# A nanobody against the MscS C-terminal domain

The surface this nanobody covers takes in a short helix, neighbouring strands and several loops of its target, the C-terminal domain of a bacterial MscS mechanosensitive channel protein. All structures and outcomes here are computed predictions, and none comes from an experiment.

Target sequence: MPNGEIKVASNLSKFFARVNLNIGIAYNSDLEKVIRVVNKVGNQLAEDKNWKEMIIKPLQFLRVDDFGDSAIIIKILGETKPIKQWDVAGEFRKRLKIAFDKNGIEIPFPQRVIHQAE

Starting nanobody: QVQLQESGGGLVQPGGSLTLSCAASGYTSSIDYMGWFRQAPGKENEGVAAISTDTGYATYADSVKGRFTISRDNAKDTVYLRMNSLKPEDTAIYYCASLIFDRRRISYYPYWGQGTQVTVSS

In silico complex, binder last:
């Protein structure tokens, strides 16, 4: 057995990087549809000839992570080659926004109550 | 639990070759990566190579790129490390590891083998 000084996390960062995203969706969203759309975008990005070489595990839905003030928070995870996680995350967010719009999935904005004088 | 059994270590001359193997048993369907780590006397351990059980993506430490090849026999839950052009600095105990994703912690939990000695000396 290796001695107790083996540090798996620091060794792993030399081999791959994690993309760990929290995305907000409207409370009235169809979660099964959201999962299908998220996973489709992740798989399509991982199959894209310009991006596939950077991606080790496609970005996929993990779980509902929280019920926030204005949104259901979902967690999406993937893995990339080292130092590629930011570019991959950015492109994924872009494609996800487009796919959400096509599928009627709302990313909500914070709501404010505006009180009218009189 | 996952159990790992390494084999294939030994004494070899500089420039020589060895192939290590690691057989996994137990709860192997949940393993996300298998790989090799090594620890030389008086040094910290380092990752040598890892392979994804899903995609077959293989990755290597810079010190072994072009010399070492990791591969996996999915049917036998066995990973191999083919080590060519061995150098004295490759002398170490080589440990097989299997990494299982912990969804709660969003991290990998390692299972370790017992280790196999590789010695490269003239």
């Amino acid at each position: 057995m290796p001695n107790g000084e083996i540090k798996v996390a620091s060794n792993l960062s030399k081999f791959f990087a994690r993309v760990n995203l929290n995305i907000g969706i409207a409370y009235n969203s169809d979660l099964e549809k959201v999962i299908r759309v998220v996973n489709k975008v992740g798989n399509q990005l991982a199959e894209d000839k310009n991006w596939k070489e950077m991606i080790i595990k496609p970005l996929q839905f993990l779980r509902v992570d929280d019920f926030g003030d204005s949104a259901i928070i979902i967690k999406i995870l993937g893995e990339t080659k080292p130092i590629k996680q930011w570019d991959v995350a950015g492109e994924f967010r872009k494609r996800l926004k487009i796919a959400f719009d096509k599928n009627g999935i709302e990313i909500p904005f914070p709501q404010r109550v505006i009180h009218q004088a009189e | 639990q996952v159990q790992l059994q390494e084999s294939g270590g030994g004494l070899v001359q500089p420039g020589g070759s060895l192939t290590l193997s690691c057989a996994a048993s137990g709860y192997t369907s949940s393993i996300d990566y298998m790989g090799w780590f090594r620890q030389a006397p008086g040094k910290e351990n380092e990752g040598v190579a890892a392979i994804s059980t899903d995609t077959g993506y293989a990755t290597y430490a810079d010190s072994v790129k072009g010399r070492f090849t990791i591969s996996r026999d999915n049917a036998k839950d066995t990973v191999y490390l083919r080590m060519n052009s061995l150098k004295p600095e490759d002398t170490a105990i080589y440990y097989c590891a299997s990494l299982i994703f912990d969804r709660r912690r969003i991290s990998y939990y390692p299972y370790w083998g017992q280790g196999t000695q590789v010695t490269v000396s003239s």

Residues are numbered sequentially along each chain, without an antibody numbering scheme. Every mutation is in the binder, and each trial is compared with the template, the best design so far.

## Trial 1: T55→S and I106→D

Problem: What do T55→S in CDR2 and I106→D in CDR3 do?

Solution: Predicted binding is weaker, and no reliable pose emerges. Binder T55 only grazes target I56, but I106 hydrogen-bonds to target R18 through its backbone and packs against R18, L62, K75 and L77. Aspartate probably suits that greasy surface poorly, despite the positive charges nearby.

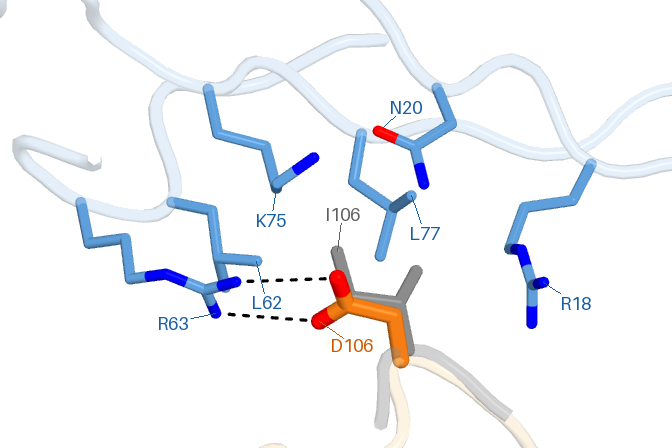
I106→D near target R18, L62, K75 and L77, with the old side chain gray, the new one orange and target residues blue. Each close-up shows one of several predicted models, with close polar atoms joined by dashes; some don't hold up in repeat predictions, and the text doesn't count them.

## Trial 2: Y57→T and Y108→I

Problem: How does the binder fare with Y57→T in CDR2 and Y108→I in CDR3?

Solution: It ranks far lower, with an uncertain pose. Binder Y57 lies against target I56 and K81, while Y108 covers L12, F16 and E79 and hydrogen-bonds to E79. Isoleucine cannot make that bond, though either lost ring could matter.

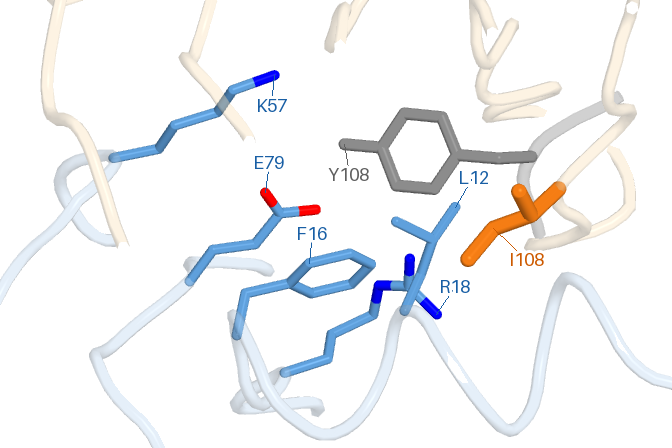
Y108→I beside target L12, F16 and E79.

## Trial 3: I106→V and P110→Q

Problem: What follows from I106→V and P110→Q, both in CDR3?

Solution: Predicted affinity falls sharply, and the binder cannot be placed with confidence. Valine shortens the side chain facing target L62 and L77. Glutamine puts a flexible, polar group where proline rests on target V8. Their effects cannot be separated.

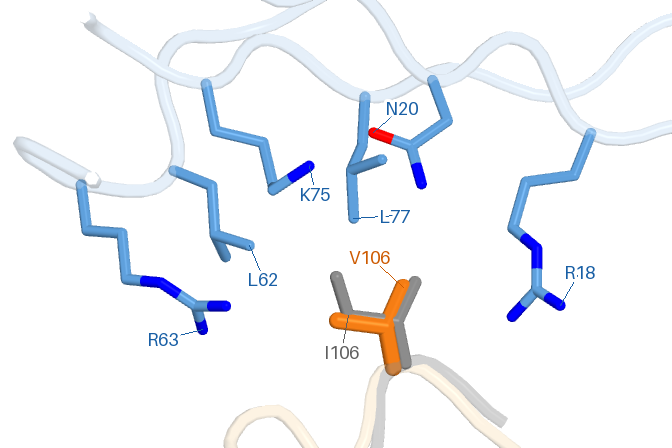
I106→V among target R18, L62, K75 and L77.

## Trial 4: L99→M and I106→E

Problem: What happens with the CDR3 pair L99→M and I106→E?

Solution: Predicted binding is much weaker, with no dependable pose. Binder L99 packs against L12 on the target helix, and methionine is a more flexible substitute. Glutamate, like aspartate, may put charge where nonpolar packing is preferred.

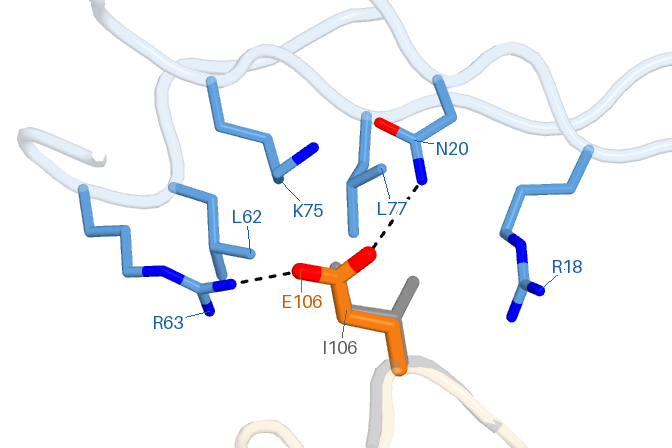
I106→E near target R18, L62, K75 and L77.

## Trial 5: R105→Y and I106→G

Problem: How do the adjacent mutations R105→Y and I106→G turn out?

Solution: The variant ranks far lower and has no convincing pose. Binder R105 makes no lasting contact with the target, so suspicion falls on glycine, which removes the packing of I106. A change in loop shape could also contribute.

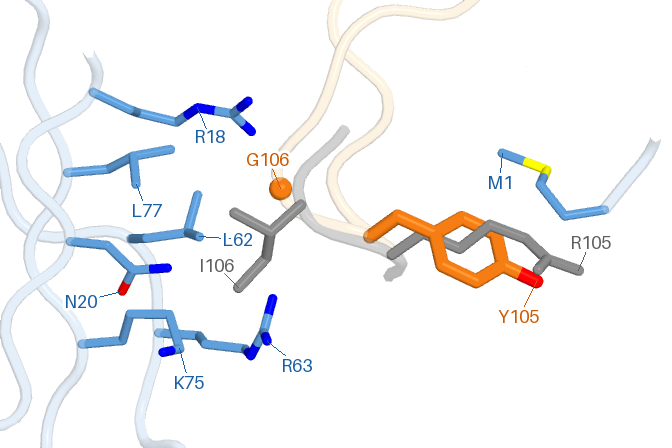
R105→Y and I106→G with target R18, L62, K75 and L77.

## Trial 6: Y57→N and I106→W

Problem: What is the effect of Y57→N with I106→W?

Solution: Predicted affinity drops steeply, leaving the pose unresolved. Asparagine offers target I56 little nonpolar surface. Tryptophan is hydrophobic but may be too bulky for the site by target L62 and L77.

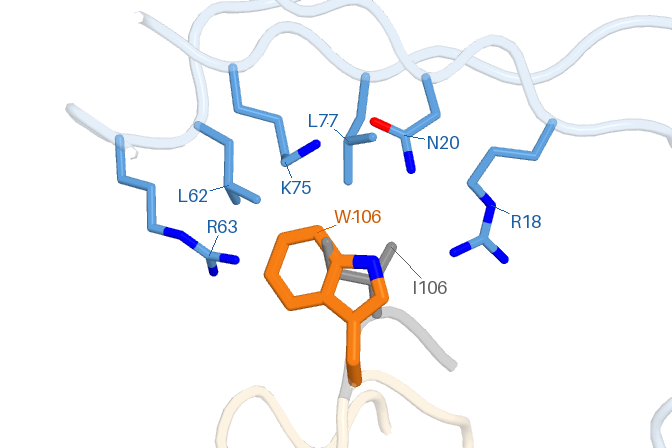
I106→W, laid onto the template's pose, near target R18, L62, K75 and L77.

## Trial 7: L99→Y and P110→F

Problem: What comes of two new CDR3 rings, L99→Y and P110→F?

Solution: Predicted binding is far weaker, and no trustworthy pose appears. The original leucine and proline meet target L12 and V8 on the helix. Larger rings may crowd it, and losing proline may loosen the loop.

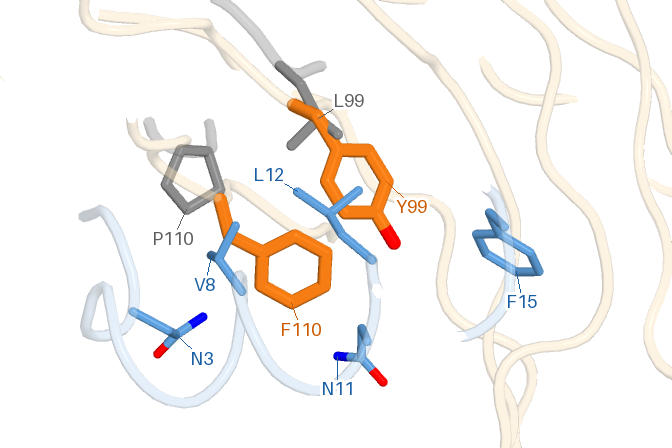
L99→Y and P110→F beside target V8, N11, L12 and F15.

## Trial 8: A50→L and R103→F

Problem: How do A50→L in CDR2 and R103→F in CDR3 compare with the template?

Solution: Predicted binding is stronger, and this design becomes the template. Leucine keeps alanine's contact with target F15 and plausibly covers more of the ring. Phenylalanine keeps a backbone hydrogen bond to target R63 but gives up arginine's packing and hydrogen bond with L62. Binder I106 also loses touch with target L62 and K75. The contacts leave the gain largely unexplained, and neither mutation is tested alone.

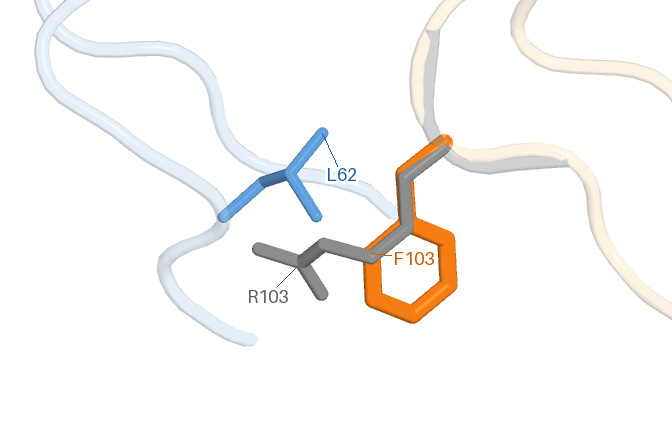
R103→F next to target L62.

## Trial 9: L99→F and I106→R

Problem: Where do L99→F and I106→R leave the design?

Solution: It ranks much lower, without a credible pose. Phenylalanine may crowd target L12, where leucine fits. Arginine replaces isoleucine's packing on target R18 and L77 with a positive charge in largely positive surroundings.

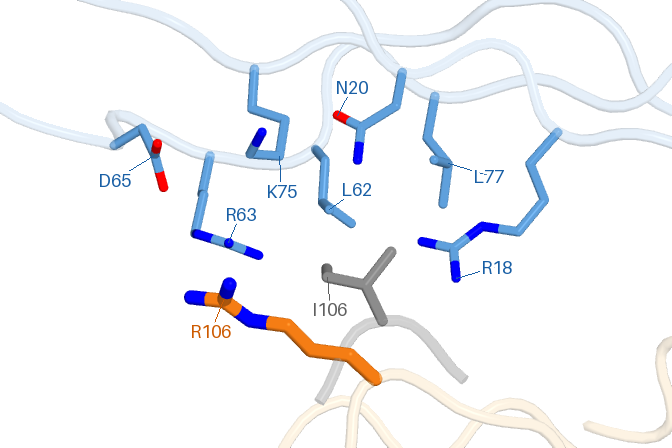
I106→R among target R18, R63, D65, K75 and L77.

## Trial 10: F103→R and I106→G

Problem: What happens when F103→R is paired with I106→G?

Solution: Predicted affinity falls a long way. The restored arginine regains its contacts with target L62, which binder F101 now touches too. Glycine keeps the backbone bond to target R18 but loses the packing on R18 and L77, a likely part of the cost.

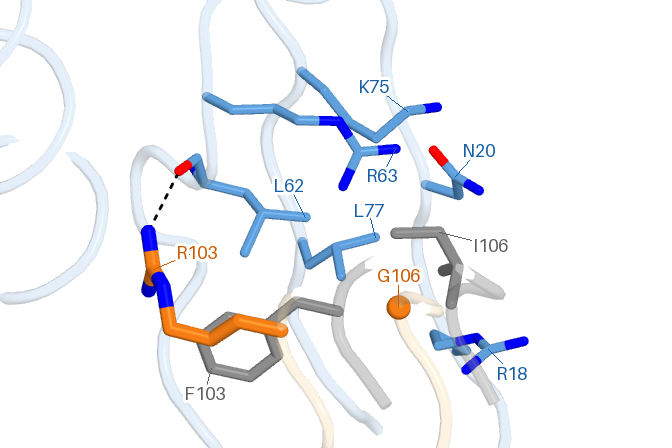
F103→R and I106→G near target R18, L62, R63 and L77.

## Trial 11: Y57→I and T59→L

Problem: What do Y57→I and T59→L do in CDR2?

Solution: Predicted affinity rises, and both are carried forward. Binder I57 stays on target I56 while letting go of K81, and L59 reaches I56 as well as threonine's partner, F15. The joint nonpolar packing seems to outweigh a lost salt bridge between binder D32 and target K57.

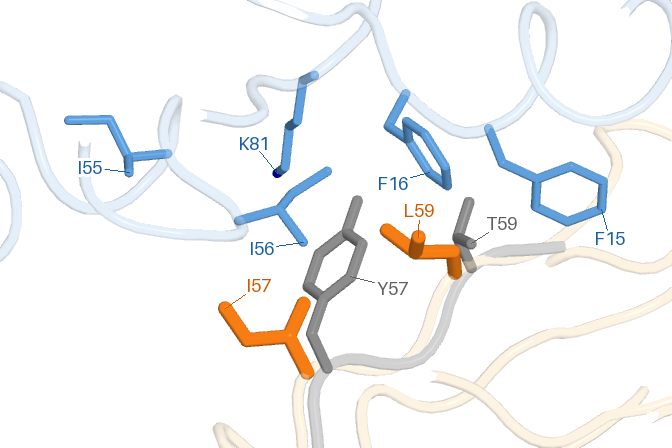
Y57→I and T59→L with target F15, I56 and K81.

## Trial 12: I57→M

Problem: How does I57→M perform by itself?

Solution: It ranks lower. Methionine touches target E53 and K81 in addition to I56. Binder D32 recovers its salt bridge to target K57 and adds a backbone hydrogen bond there, while binder S52 bonds to the backbone of I56. These added contacts do not explain the decline; perhaps the stiffer isoleucine fits at less cost in flexibility.

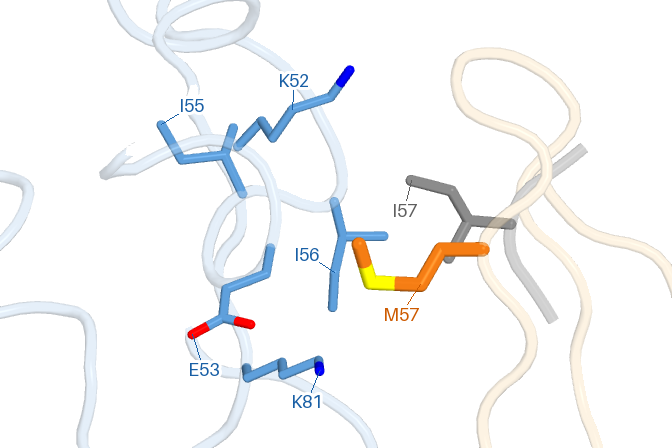
I57→M beside target E53, I56 and K81.

## Trial 13: S52→T

Problem: What difference does S52→T make in CDR2?

Solution: Predicted binding is stronger, so threonine joins the template. Serine only brushes target K57, and threonine brushes both I56 and K57. Its extra methyl group may fill a small gap or steady the loop, but such faint contacts cannot settle the reason.

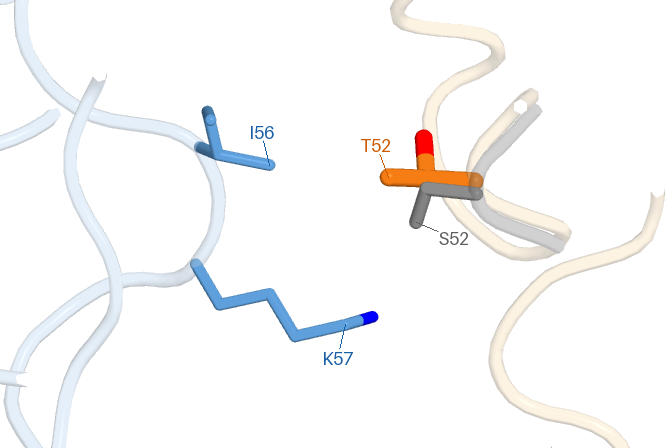
S52→T near target I56 and K57.

## Trial 14: T52→F and F103→D

Problem: What results from T52→F together with F103→D?

Solution: The design ranks far lower. Binder F52 packs on target F16, I56, K57 and E79, and its neighbours rearrange: Y33 leaves I56 and K57, and L50 shifts from F15 to L12 and F16. In this template binder F103 packs on target L62. Aspartate trades that contact for salt bridges with R63 and K75, sits near the like-charged D65, and moves its backbone bond from R63 to N20. Either disturbance could outweigh the new contacts.

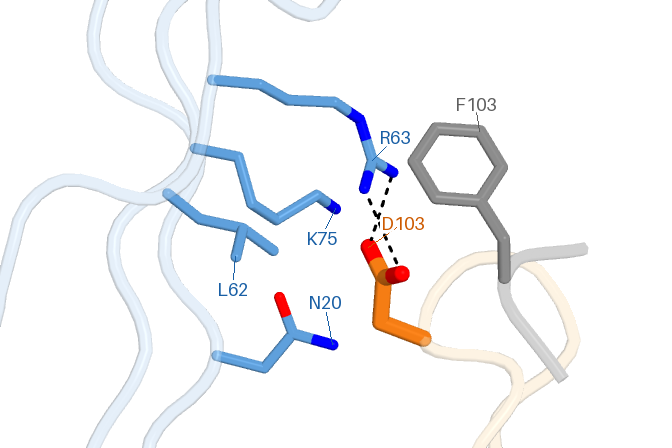
F103→D near target N20, L62, R63 and K75, with the old binder laid onto the new pose.

## Trial 15: Y33→H and P110→G

Problem: How do Y33→H in CDR1 and P110→G in CDR3 fare?

Solution: Predicted binding is much weaker. Histidine keeps tyrosine's packing on target F16 and K57 and its hydrogen bond to E79, but misses I56. Glycine exchanges packing on target V8 for a backbone bond with I6. Binder Y95 and I106 also lose target P2 and K75, respectively, which suggests a generally looser fit.

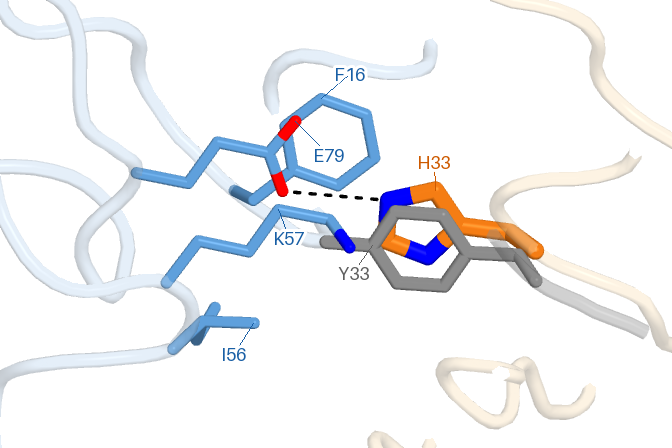
Y33→H with target F16, I56, K57 and E79.

## Trial 16: I106→G

Problem: What does I106→G do alone?

Solution: Predicted affinity falls. The backbone bond to target R18 survives, but the template's packing on R18, L62, K75 and L77 disappears. With no accompanying mutation, this points to the value of the isoleucine side chain itself.

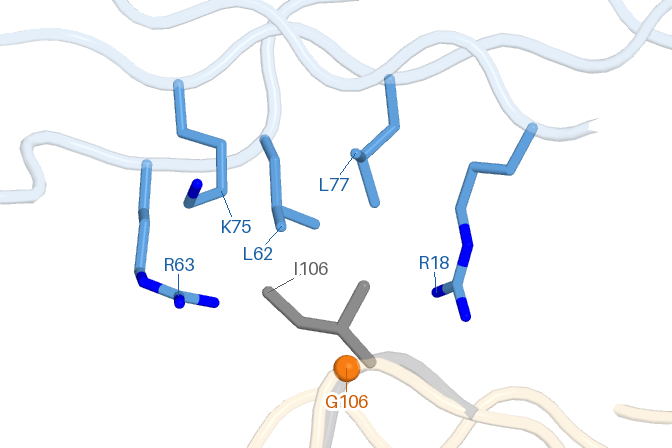
I106→G facing target R18, L62, K75 and L77.

## Trial 17: R104→Y and I106→R

Problem: What is the outcome of R104→Y with I106→R?

Solution: The pair ranks lower. Binder R104 only skims target R63, and tyrosine finds no stable partner. Binder R106 keeps the R18 backbone bond and K75 packing and forms a salt bridge with target D65. However, it stops packing on R18, L62 and L77 and approaches the positive R63 and K75, probably an unfavorable exchange.

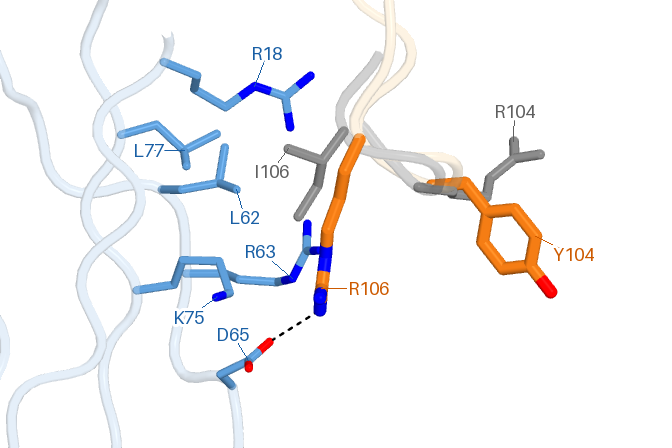
R104→Y and I106→R near target R18, R63, D65 and K75.

## Trial 18: Y108→F

Problem: How does the binder respond to Y108→F?

Solution: Predicted binding is weaker. The ring still packs on target L12, F16 and E79, and binder Y33 gains packing on E79. The hydroxyl's hydrogen bond to E79 is gone, which is the likeliest cause.

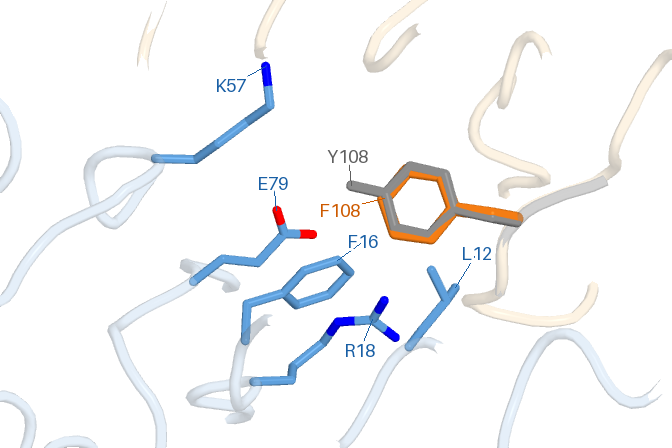
Y108→F beside target L12, F16 and E79.

## What this target wants from a binder

The best design comes from trial 13 and carries A50→L, S52→T, Y57→I, T59→L and R103→F. It ranks far higher than the starting nanobody, and its interface is predicted with confidence.

Final nanobody: QVQLQESGGGLVQPGGSLTLSCAASGYTSSIDYMGWFRQAPGKENEGVALITTDTGIALYADSVKGRFTISRDNAKDTVYLRMNSLKPEDTAIYYCASLIFDFRRISYYPYWGQGTQVTVSS

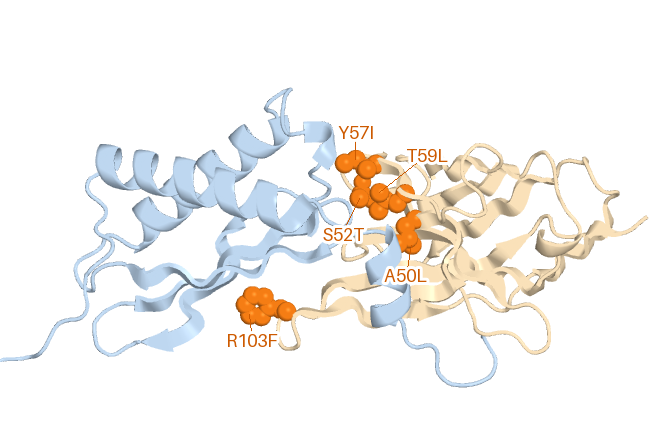
The final complex, with the target pale blue, the binder pale orange and side chains that differ from the start as orange spheres.

The predictions favor aliphatic CDR2 side chains over target F15 and I56, namely L50, I57 and L59, with a small threonine at binder position 52. They favor tyrosines at 33 and 108, which both pack on target F16 and hydrogen-bond to E79. In CDR3, they favor I106 against target R18, L62, K75 and L77, with F101 and F103 nearby. Binder L99 and P110 suit the helix, although their replacements are only tested in pairs.

Binder D54 pairs with target K57, and framework residues including F37, Y95 and W112 cover the target's N-terminal stretch, but none of these is varied.

The predictions argue against glycine at 106, methionine at 57 and removing the hydroxyl of Y108. Less directly, they discourage charge or extra bulk at 106, aspartate at 103 and aromatic rings at 52, 99 or 110. On this surface, they favor close nonpolar fit over added salt bridges.